The target is a DUF4303 domain-containing protein.

Target sequence: MFKDIQKLFDDYNLFARQIANVRLSNLSFLVYEFRDNYEMQVDIIFAEKSQFDNIQEAFSAILKKELFDGEEWDIHDEPNPSDEQWLTALENFWINNYYPPKNICIELVNQGEFLCRFQNELAYLNVTEPIVKELLTKLNHIETIQLIKGYTYDYIFGQSDSHYFVFEWGIYD

Starting nanobody, numbered sequentially along the chain: QLQLVESGGGLVQAGGSMRLSCAASRNIIKLTVGWHRQAPGKQRELVAKIFGDSTYYADSVKGRFTISRDNTKNTVYLQMNSLKVEDTAVYYCAAKLGISREGYWGQGTQVTVSS

Modelled complex:
């Protein structure tokens, strides 16, 4: 997982082509947004592994889903963005803001530490026990990597037996 | 709680200029802040946004609109030049952390461009 994701950041043309080739209408995601009214947010996106041939495709699809839903890219005005347009948008809004070499590390996260954090953050946000238990059923035998690690914002990508997922955490300072 | 208050809207003739302000109740230096607009009967659209050193503009406003911020005043501005009738809309300020969905919205300010 770690080396395959690193290859995407080493070859931006490959990354842009993989994102451009994603057809979101053919994919299903489970999106969870948890908000404290005033302080903290957690976003979680799951995608069943059966939808993808490999982890690079899955990560590219989840990232495209997030960027599309967030209106981060000029794709609503351009029905068929070229590979170059996707690369430019990815660099401007994700890579240059989140993945400069000094501010992003790709590092493994211990499974026990991640699951402890996952449960604690959802409890702080008053997510009910039935919902937490449902989400945990998707998190068996996980492997996770931290992609963005900041004072107010964390971005973690992972896989389990059944799903690829992103865990995104932030606080309003 | 984060609150966003837009101001600066009003009536302006085509070809004119106007500056919108979005005052935040909290520090905005680590937030993505954007301007959206919604014309009657149309879907809301992203107009411009700013985070770090990066800015984005919708194609329909490139070269005419400029987004900027003053972190000491927790305020984001949208300078709108060469206004067209099709720029008529309610303009909303929004702010969020990261690339996730939009976090918080202002109540909007009306911009009306007359011919």
């Amino acid at each position: 997982m770690f080396k395959d994701i690193q290859k995407l950041f080493d070859d931006y043309n490959l990354f842009a082509r993989q994102i451009a080739n994603v057809r979101l209408s053919n994919l299903s995601f489970l999106v969870y947004e948890f908000r404290d009214n005033y302080e903290m947010q957690v976003d979680i996106i799951f995608a069943e592994k059966s939808q993808f041939d490999n982890i690079q495709e899955a990560f590219s699809a989840i990232l495209k889903k997030e960027l599309f839903d967030g209106e981060e890219w000029d794709i609503h005005d351009e029905p068929n963005p070229s590979d170059e347009q996707w690369l430019t948008a990815l660099e401007n809004f994700w890579i240059n803001n989140y993945y400069p070499p000094k501010n992003i590390c790709i590092e493994l996260v211990n499974q026990g530490e991640f699951l402890c954090r996952f449960q604690n953050e959802l409890a702080y946000l008053n997510v009910t026990e039935p919902i937490v238990k449902e989400l945990l059923t998707k998190l068996n035998h996980i492997e996770t990597i931290q992609l963005i690690k900041g004072y107010t914002y964390d971005y973690i990508f992972g896989q389990s037996d059944s799903h690829y997922f992103v865990f995104e955490w932030g606080i309003y300072d | 709680q984060l609150q966003l208050v837009e101001s600066g809207g009003g009536l302006v003739q085509a070809g004119g200029s106007m500056r919108l302000s979005c005052a935040a109740s909290r520090n905005i230096i680590k937030l993505t802040v954007g301007w959206h607009r919604q014309a009657p009967g149309k879907q809301r659209e992203l107009v411009a946004k700013i985070f770090g050193d990066s800015t984005y503009y919708a194609d329909s406003v490139k070269g005419r609109f400029t987004i900027s911020r003053d972190n000491t005043k927790n305020t984001v501005y949208l300078q709108m030049n060469s206004l067209k009738v099709e720029d008529t809309a309610v303009y909303y300020c929004a702010a969020k952390l990261g690339i996730s969905r939009e976090g918080y919205w202002g109540q909007g300010t009306q911009v009306t461009v007359s011919s």

Every structure and outcome here is a prediction, and none comes from measurement.

Round 1 makes K30E in the binder's CDR1, where the lysine only grazes target T152. The variant's affinity is estimated to be higher than that of the starting design, and it becomes the parent. E30 lies against target G150 and Y151 and hydrogen-bonds to the backbone of Y151 and T152 and to the T152 side chain. A carboxylate can accept hydrogen bonds that lysine cannot, which probably suits this loop.

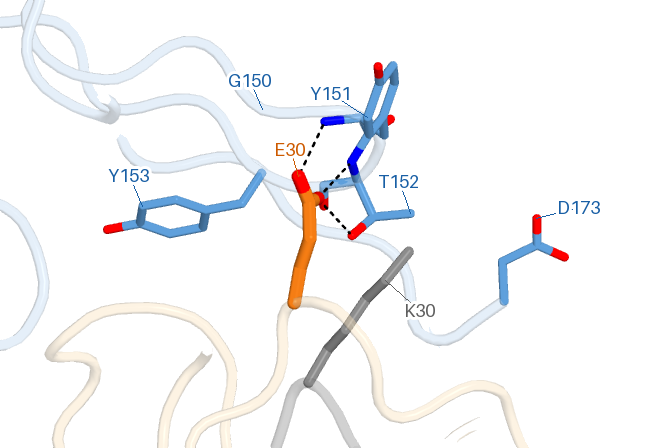
K30E beside target G150, Y151 and T152, with the old side chain gray, the new one orange and target residues blue. The close-ups each come from a single predicted structure, whose polar contacts are dashed; the text follows the consensus of the predictions, so the two can differ.

Round 2 tries K96Q in CDR3, replacing a lysine that forms a salt bridge with target E72. The mutation is predicted to weaken binding, so K96 stays. The variant cannot be placed reliably on the target, but losing the charge pair is a plausible cause.

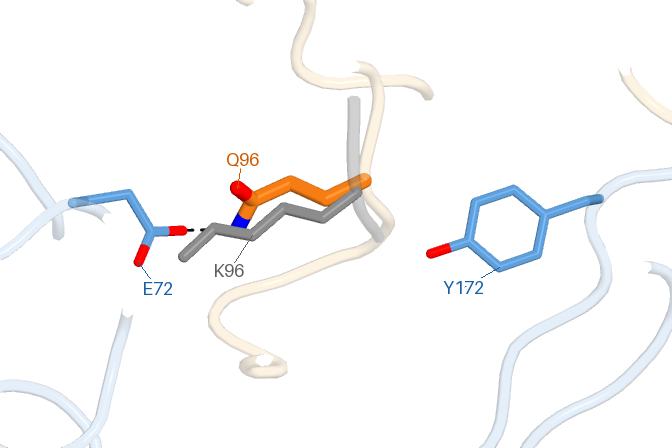
K96Q with target E72 and Y172.

Round 3 puts G98W into CDR3, where the glycine brushes target Y98 and Y153. With tryptophan installed, the nanobody is expected to be an inferior binder, and G98 is retained. No dependable pose emerges; the indole may be too large, or the loop may need glycine's flexibility.

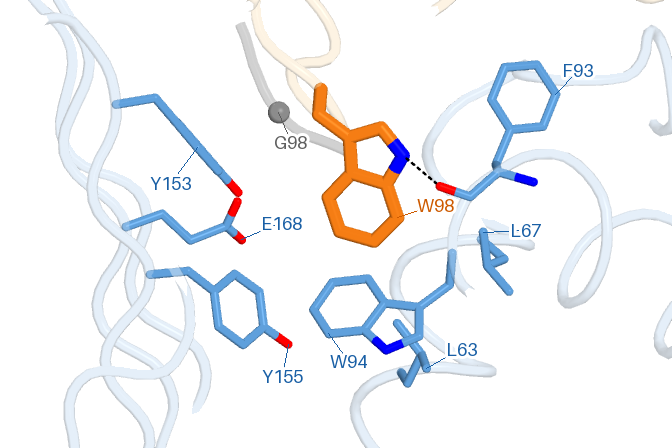
G98W among target F93, W94, Y153 and Y155.

Round 4 makes A95V at a CDR3 position in marginal contact with target Y172. Following this mutation, the binder is predicted to bind about as tightly as the parent, which keeps A95. Valine only skims target W73 and Y172, apparently adding too little contact to matter.

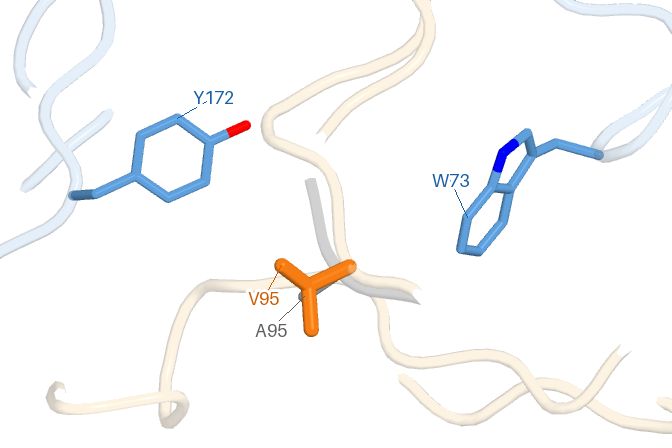
A95V near target W73 and Y172.

Round 5 combines E102H and Y104R in CDR3. Binder E102 sits near the like-charged target E33, while Y104 rests on target Y172. In this variant the modelled hold on the target is stronger, and both mutations are carried forward. H102 hydrogen-bonds to target E33 and, through its backbone, to Y172, while R104 keeps the Y172 packing. Relief of charge repulsion is a reasonable explanation, though neither mutation can be credited separately.

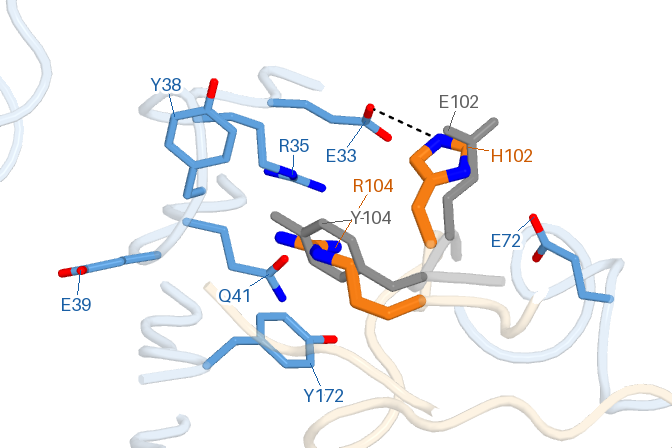
E102H and Y104R with target E33, R35, Y38 and Y172.

Round 6 tries E30L, replacing the CDR1 glutamate that hydrogen-bonds to target Y151 and T152. Affinity is estimated to be far lower than the parent's, and E30 stays. There is no trustworthy pose to inspect, but a leucine side chain cannot make those bonds, which likely accounts for the loss.

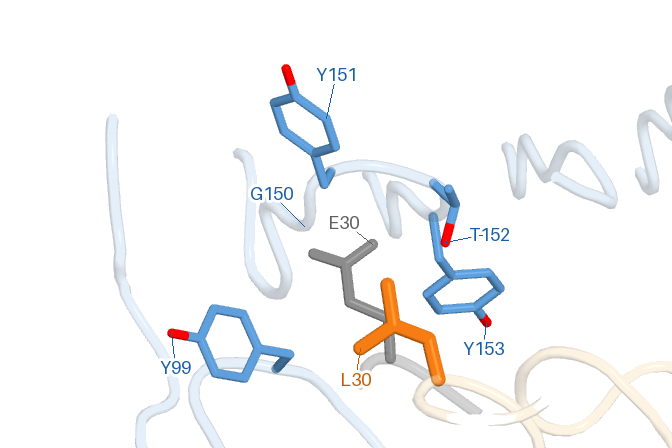
E30L beside target G150, Y151 and T152.

Round 7 makes G98V at the CDR3 glycine, now in faint contact with target Y98, Y153 and E168. This substitution weakens predicted binding and is not kept. Valine packs against target Y98, and the binder gains some packing elsewhere while its S54 loses packing with target N96. The contacts do not explain the decline; backbone strain is one possibility.

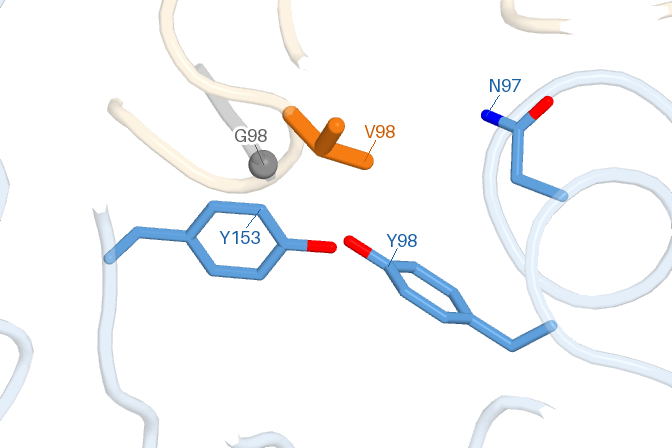
G98V with target N97, Y98 and Y153.

Round 8 tries G98L at the same lightly engaged glycine. With leucine in place, the design is computed to be a poorer binder, so G98 remains. Leucine reaches target W94 and Y98, but binder L97 loses its packing with target I171, and binder S100 its backbone hydrogen bond to target E168. Taken with tryptophan and valine, this suggests that added bulk here disturbs the loop's fit.

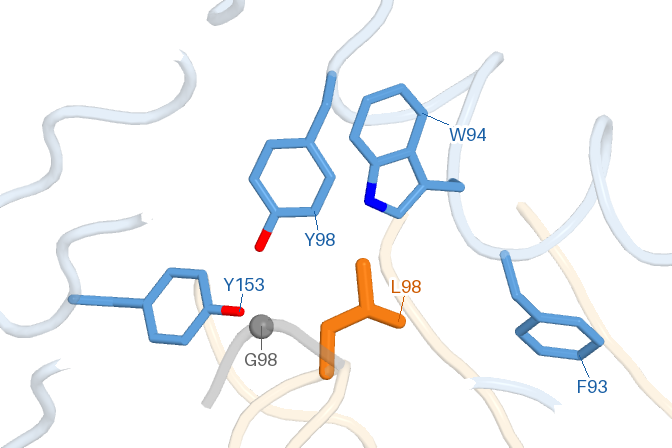
G98L with target F93, W94, Y98 and Y153.

Round 9 makes R101L in CDR3, where the arginine forms salt bridges with target E33 and D69. Following R101L, the binder is predicted to bind far more tightly, and this variant becomes the parent. Leucine settles against a different patch, target Q41, D43, Y153 and E168. Its neighbours trade hydrogen bonds: binder S100 switches from target Q41 to D43, and binder H102 gives up target E33 while its backbone bonds to Q41. A compact nonpolar side chain seems to let the loop seat better, outweighing the salt bridges.

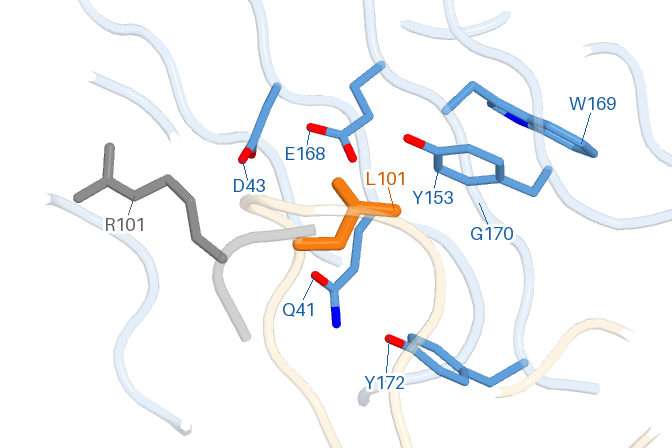
R101L with target Q41, D43, Y153 and E168, the old binder laid onto the new pose.

Round 10 pairs E30T in CDR1 with R104Y in CDR3. Binder E30 grips the target's G150–T152 loop, and R104 now lies against target Y38. The variant's computed hold on the target is far weaker, and neither mutation is kept. T30 hydrogen-bonds to target T152 but lacks the bonds to the loop's backbone, while Y104 returns to target Y172. Binder R26 also loses hydrogen bonds to target T152 and I171. The thinner CDR1 network may be responsible, although the mutations are not separated here.

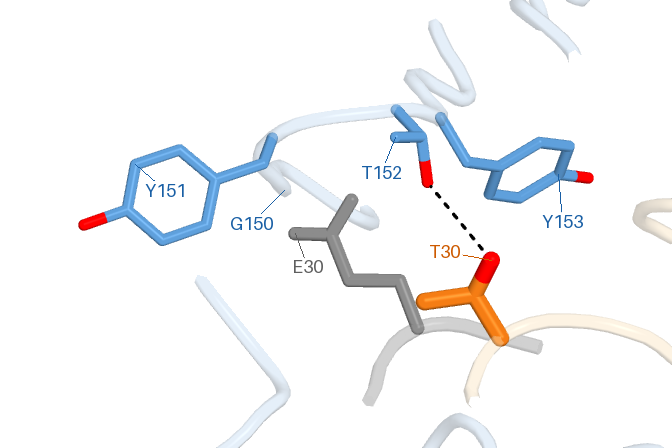
E30T beside target G150, Y151 and T152.

Round 11 makes I99N in CDR3, where isoleucine nestles among target E66, L67, W94 and Y155. The variant's estimated affinity falls far below the parent's, so I99 stays. Asparagine hydrogen-bonds to target E66 and still meets W94 and Y155, but loses L67, and its backbone bond moves from target E168 to Y153. Burying an amide in this largely nonpolar site probably costs more than the new bond returns.

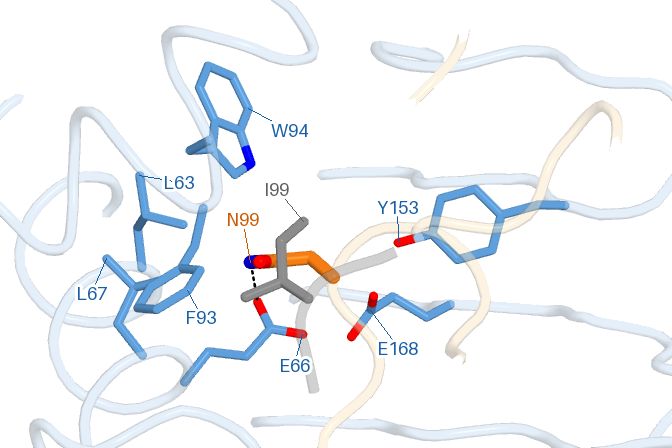
I99N among target E66, L67, W94 and Y153.

Round 12 combines E30N with R104Y, changing the binder residues that contact the target's G150–T152 loop and Y38, respectively. Together they are predicted to weaken binding greatly, and the parent stands. N30 bonds only to target T152, Y104 lies on target Y172, and binder R26 again loses its bonds to target T152 and I171. The shorter, neutral amide appears unable to stand in for glutamate, though R104Y may contribute.

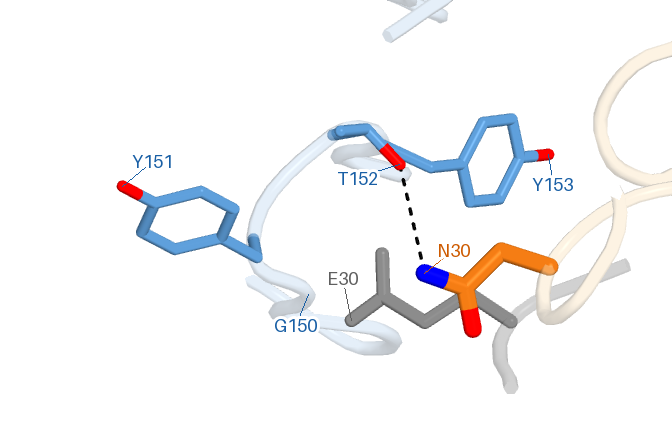
E30N beside target G150, Y151 and T152.

Round 13 tries L101F at the CDR3 leucine resting on target Q41, D43, Y153 and E168. With phenylalanine installed, the nanobody is expected to be an inferior binder, and L101 is retained. The ring keeps those partners and adds target W169 and G170, but binder H102 loses its backbone bond to target Q41. The extra bulk may push the neighbouring backbone out of position.

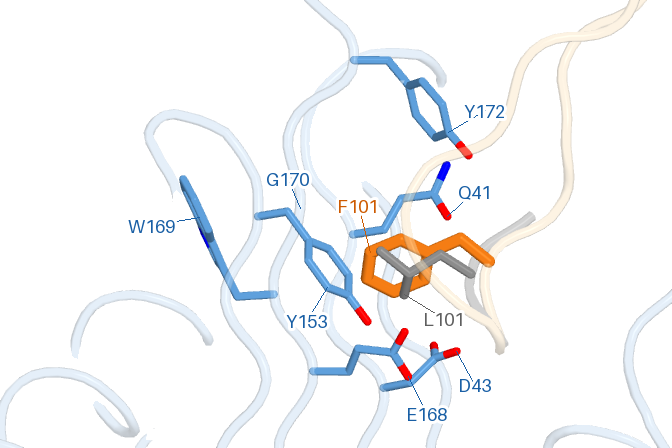
L101F with target Q41, D43, W169 and G170.

Round 14 joins T32I in CDR1 with I99Y in CDR3. Binder T32 touches target W73 and hydrogen-bonds to N97, while I99 sits among target E66, L67, W94 and Y155. After these mutations the binder is predicted to bind far less tightly, and both are set aside. I32 makes no lasting target contact. Binder Y99 hydrogen-bonds to the backbone of target F93 and W94 but loses Y155, and binder S100 loses its backbone bond to target E168. The missing threonine contacts, crowding by tyrosine, or both could be the cause.

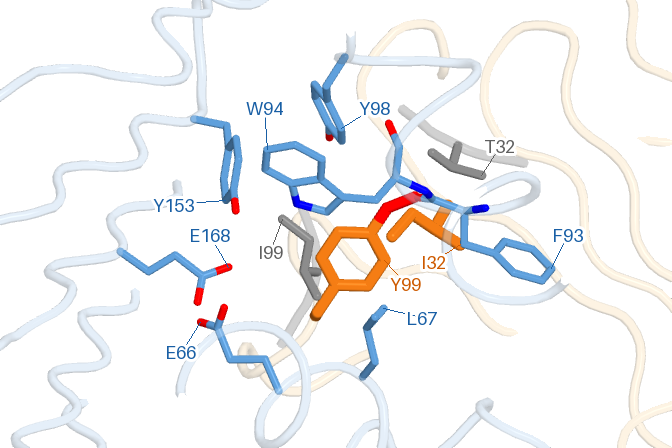
I99Y and T32I with target E66, L67, F93 and W94.

Round 15 makes E30A, trimming the CDR1 side chain that bonds to target Y151 and T152. In this variant the modelled hold on the target is far weaker, so the parent is unchanged. Alanine scarcely reaches target T152, and binder R26 loses its bonds to target T152 and I171 even with R104 present. Loss of the glutamate could therefore be enough to explain rounds 10 and 12.

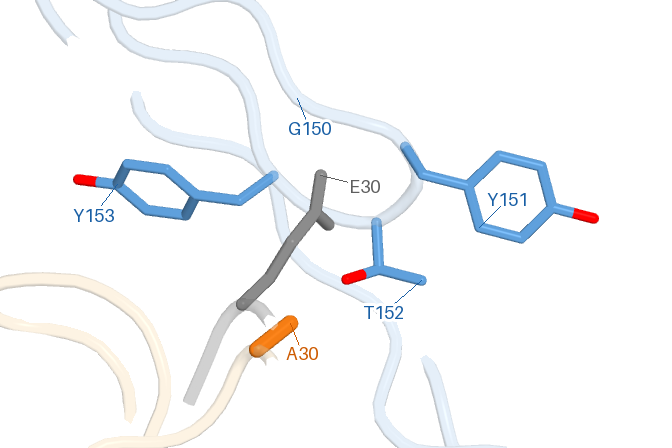
E30A beside target G150, Y151 and T152.

The best design is the round 9 variant, which carries K30E, R101L, E102H and Y104R. It is predicted to bind far better than the start, with a confidently modelled interface.

Its sequence: QLQLVESGGGLVQAGGSMRLSCAASRNIIELTVGWHRQAPGKQRELVAKIFGDSTYYADSVKGRFTISRDNTKNTVYLQMNSLKVEDTAVYYCAAKLGISLHGRWGQGTQVTVSS

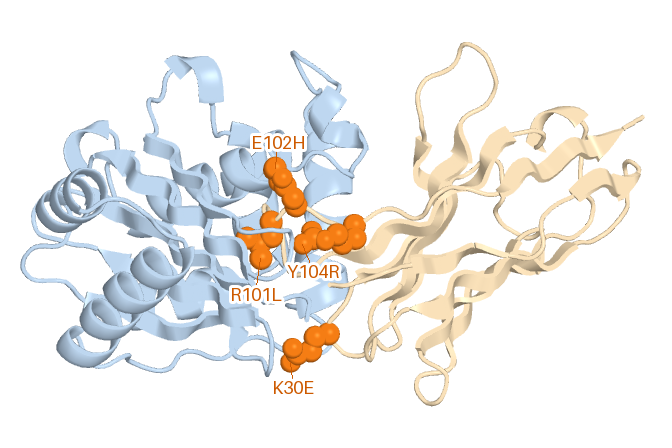
The whole final complex, with the target pale blue, the binder pale orange and side chains that differ from the start as orange spheres.

The predictions favor a binder that anchors CDR1 with hydrogen bonds and seats CDR3 with medium-sized aliphatic side chains. Binder position 30 wants glutamate against the target's G150–T152 loop. Position 99 favors isoleucine against target L67, W94 and Y155, and position 101 favors leucine against target Q41, D43, Y153 and E168. Lysine at 96 pairs with target E72, and glycine at 98 outperforms every replacement tried. Binder H102 and R104 are supported as a pair, while position 95 accepts alanine or valine. Binder L31 and L97 on target Y172, and binder T32, L46, K49 and F51 around target W73, F93 and N97, also carry the modelled interface, though none is varied alone.

The predictions argue against replacing binder E30, neutralizing K96, adding bulk at 98, placing a polar amide at 99, or using arginine or phenylalanine at 101. An acid at 102, near target E33, is probably also best avoided, as is extra packing bought at the expense of CDR3's backbone hydrogen bonds.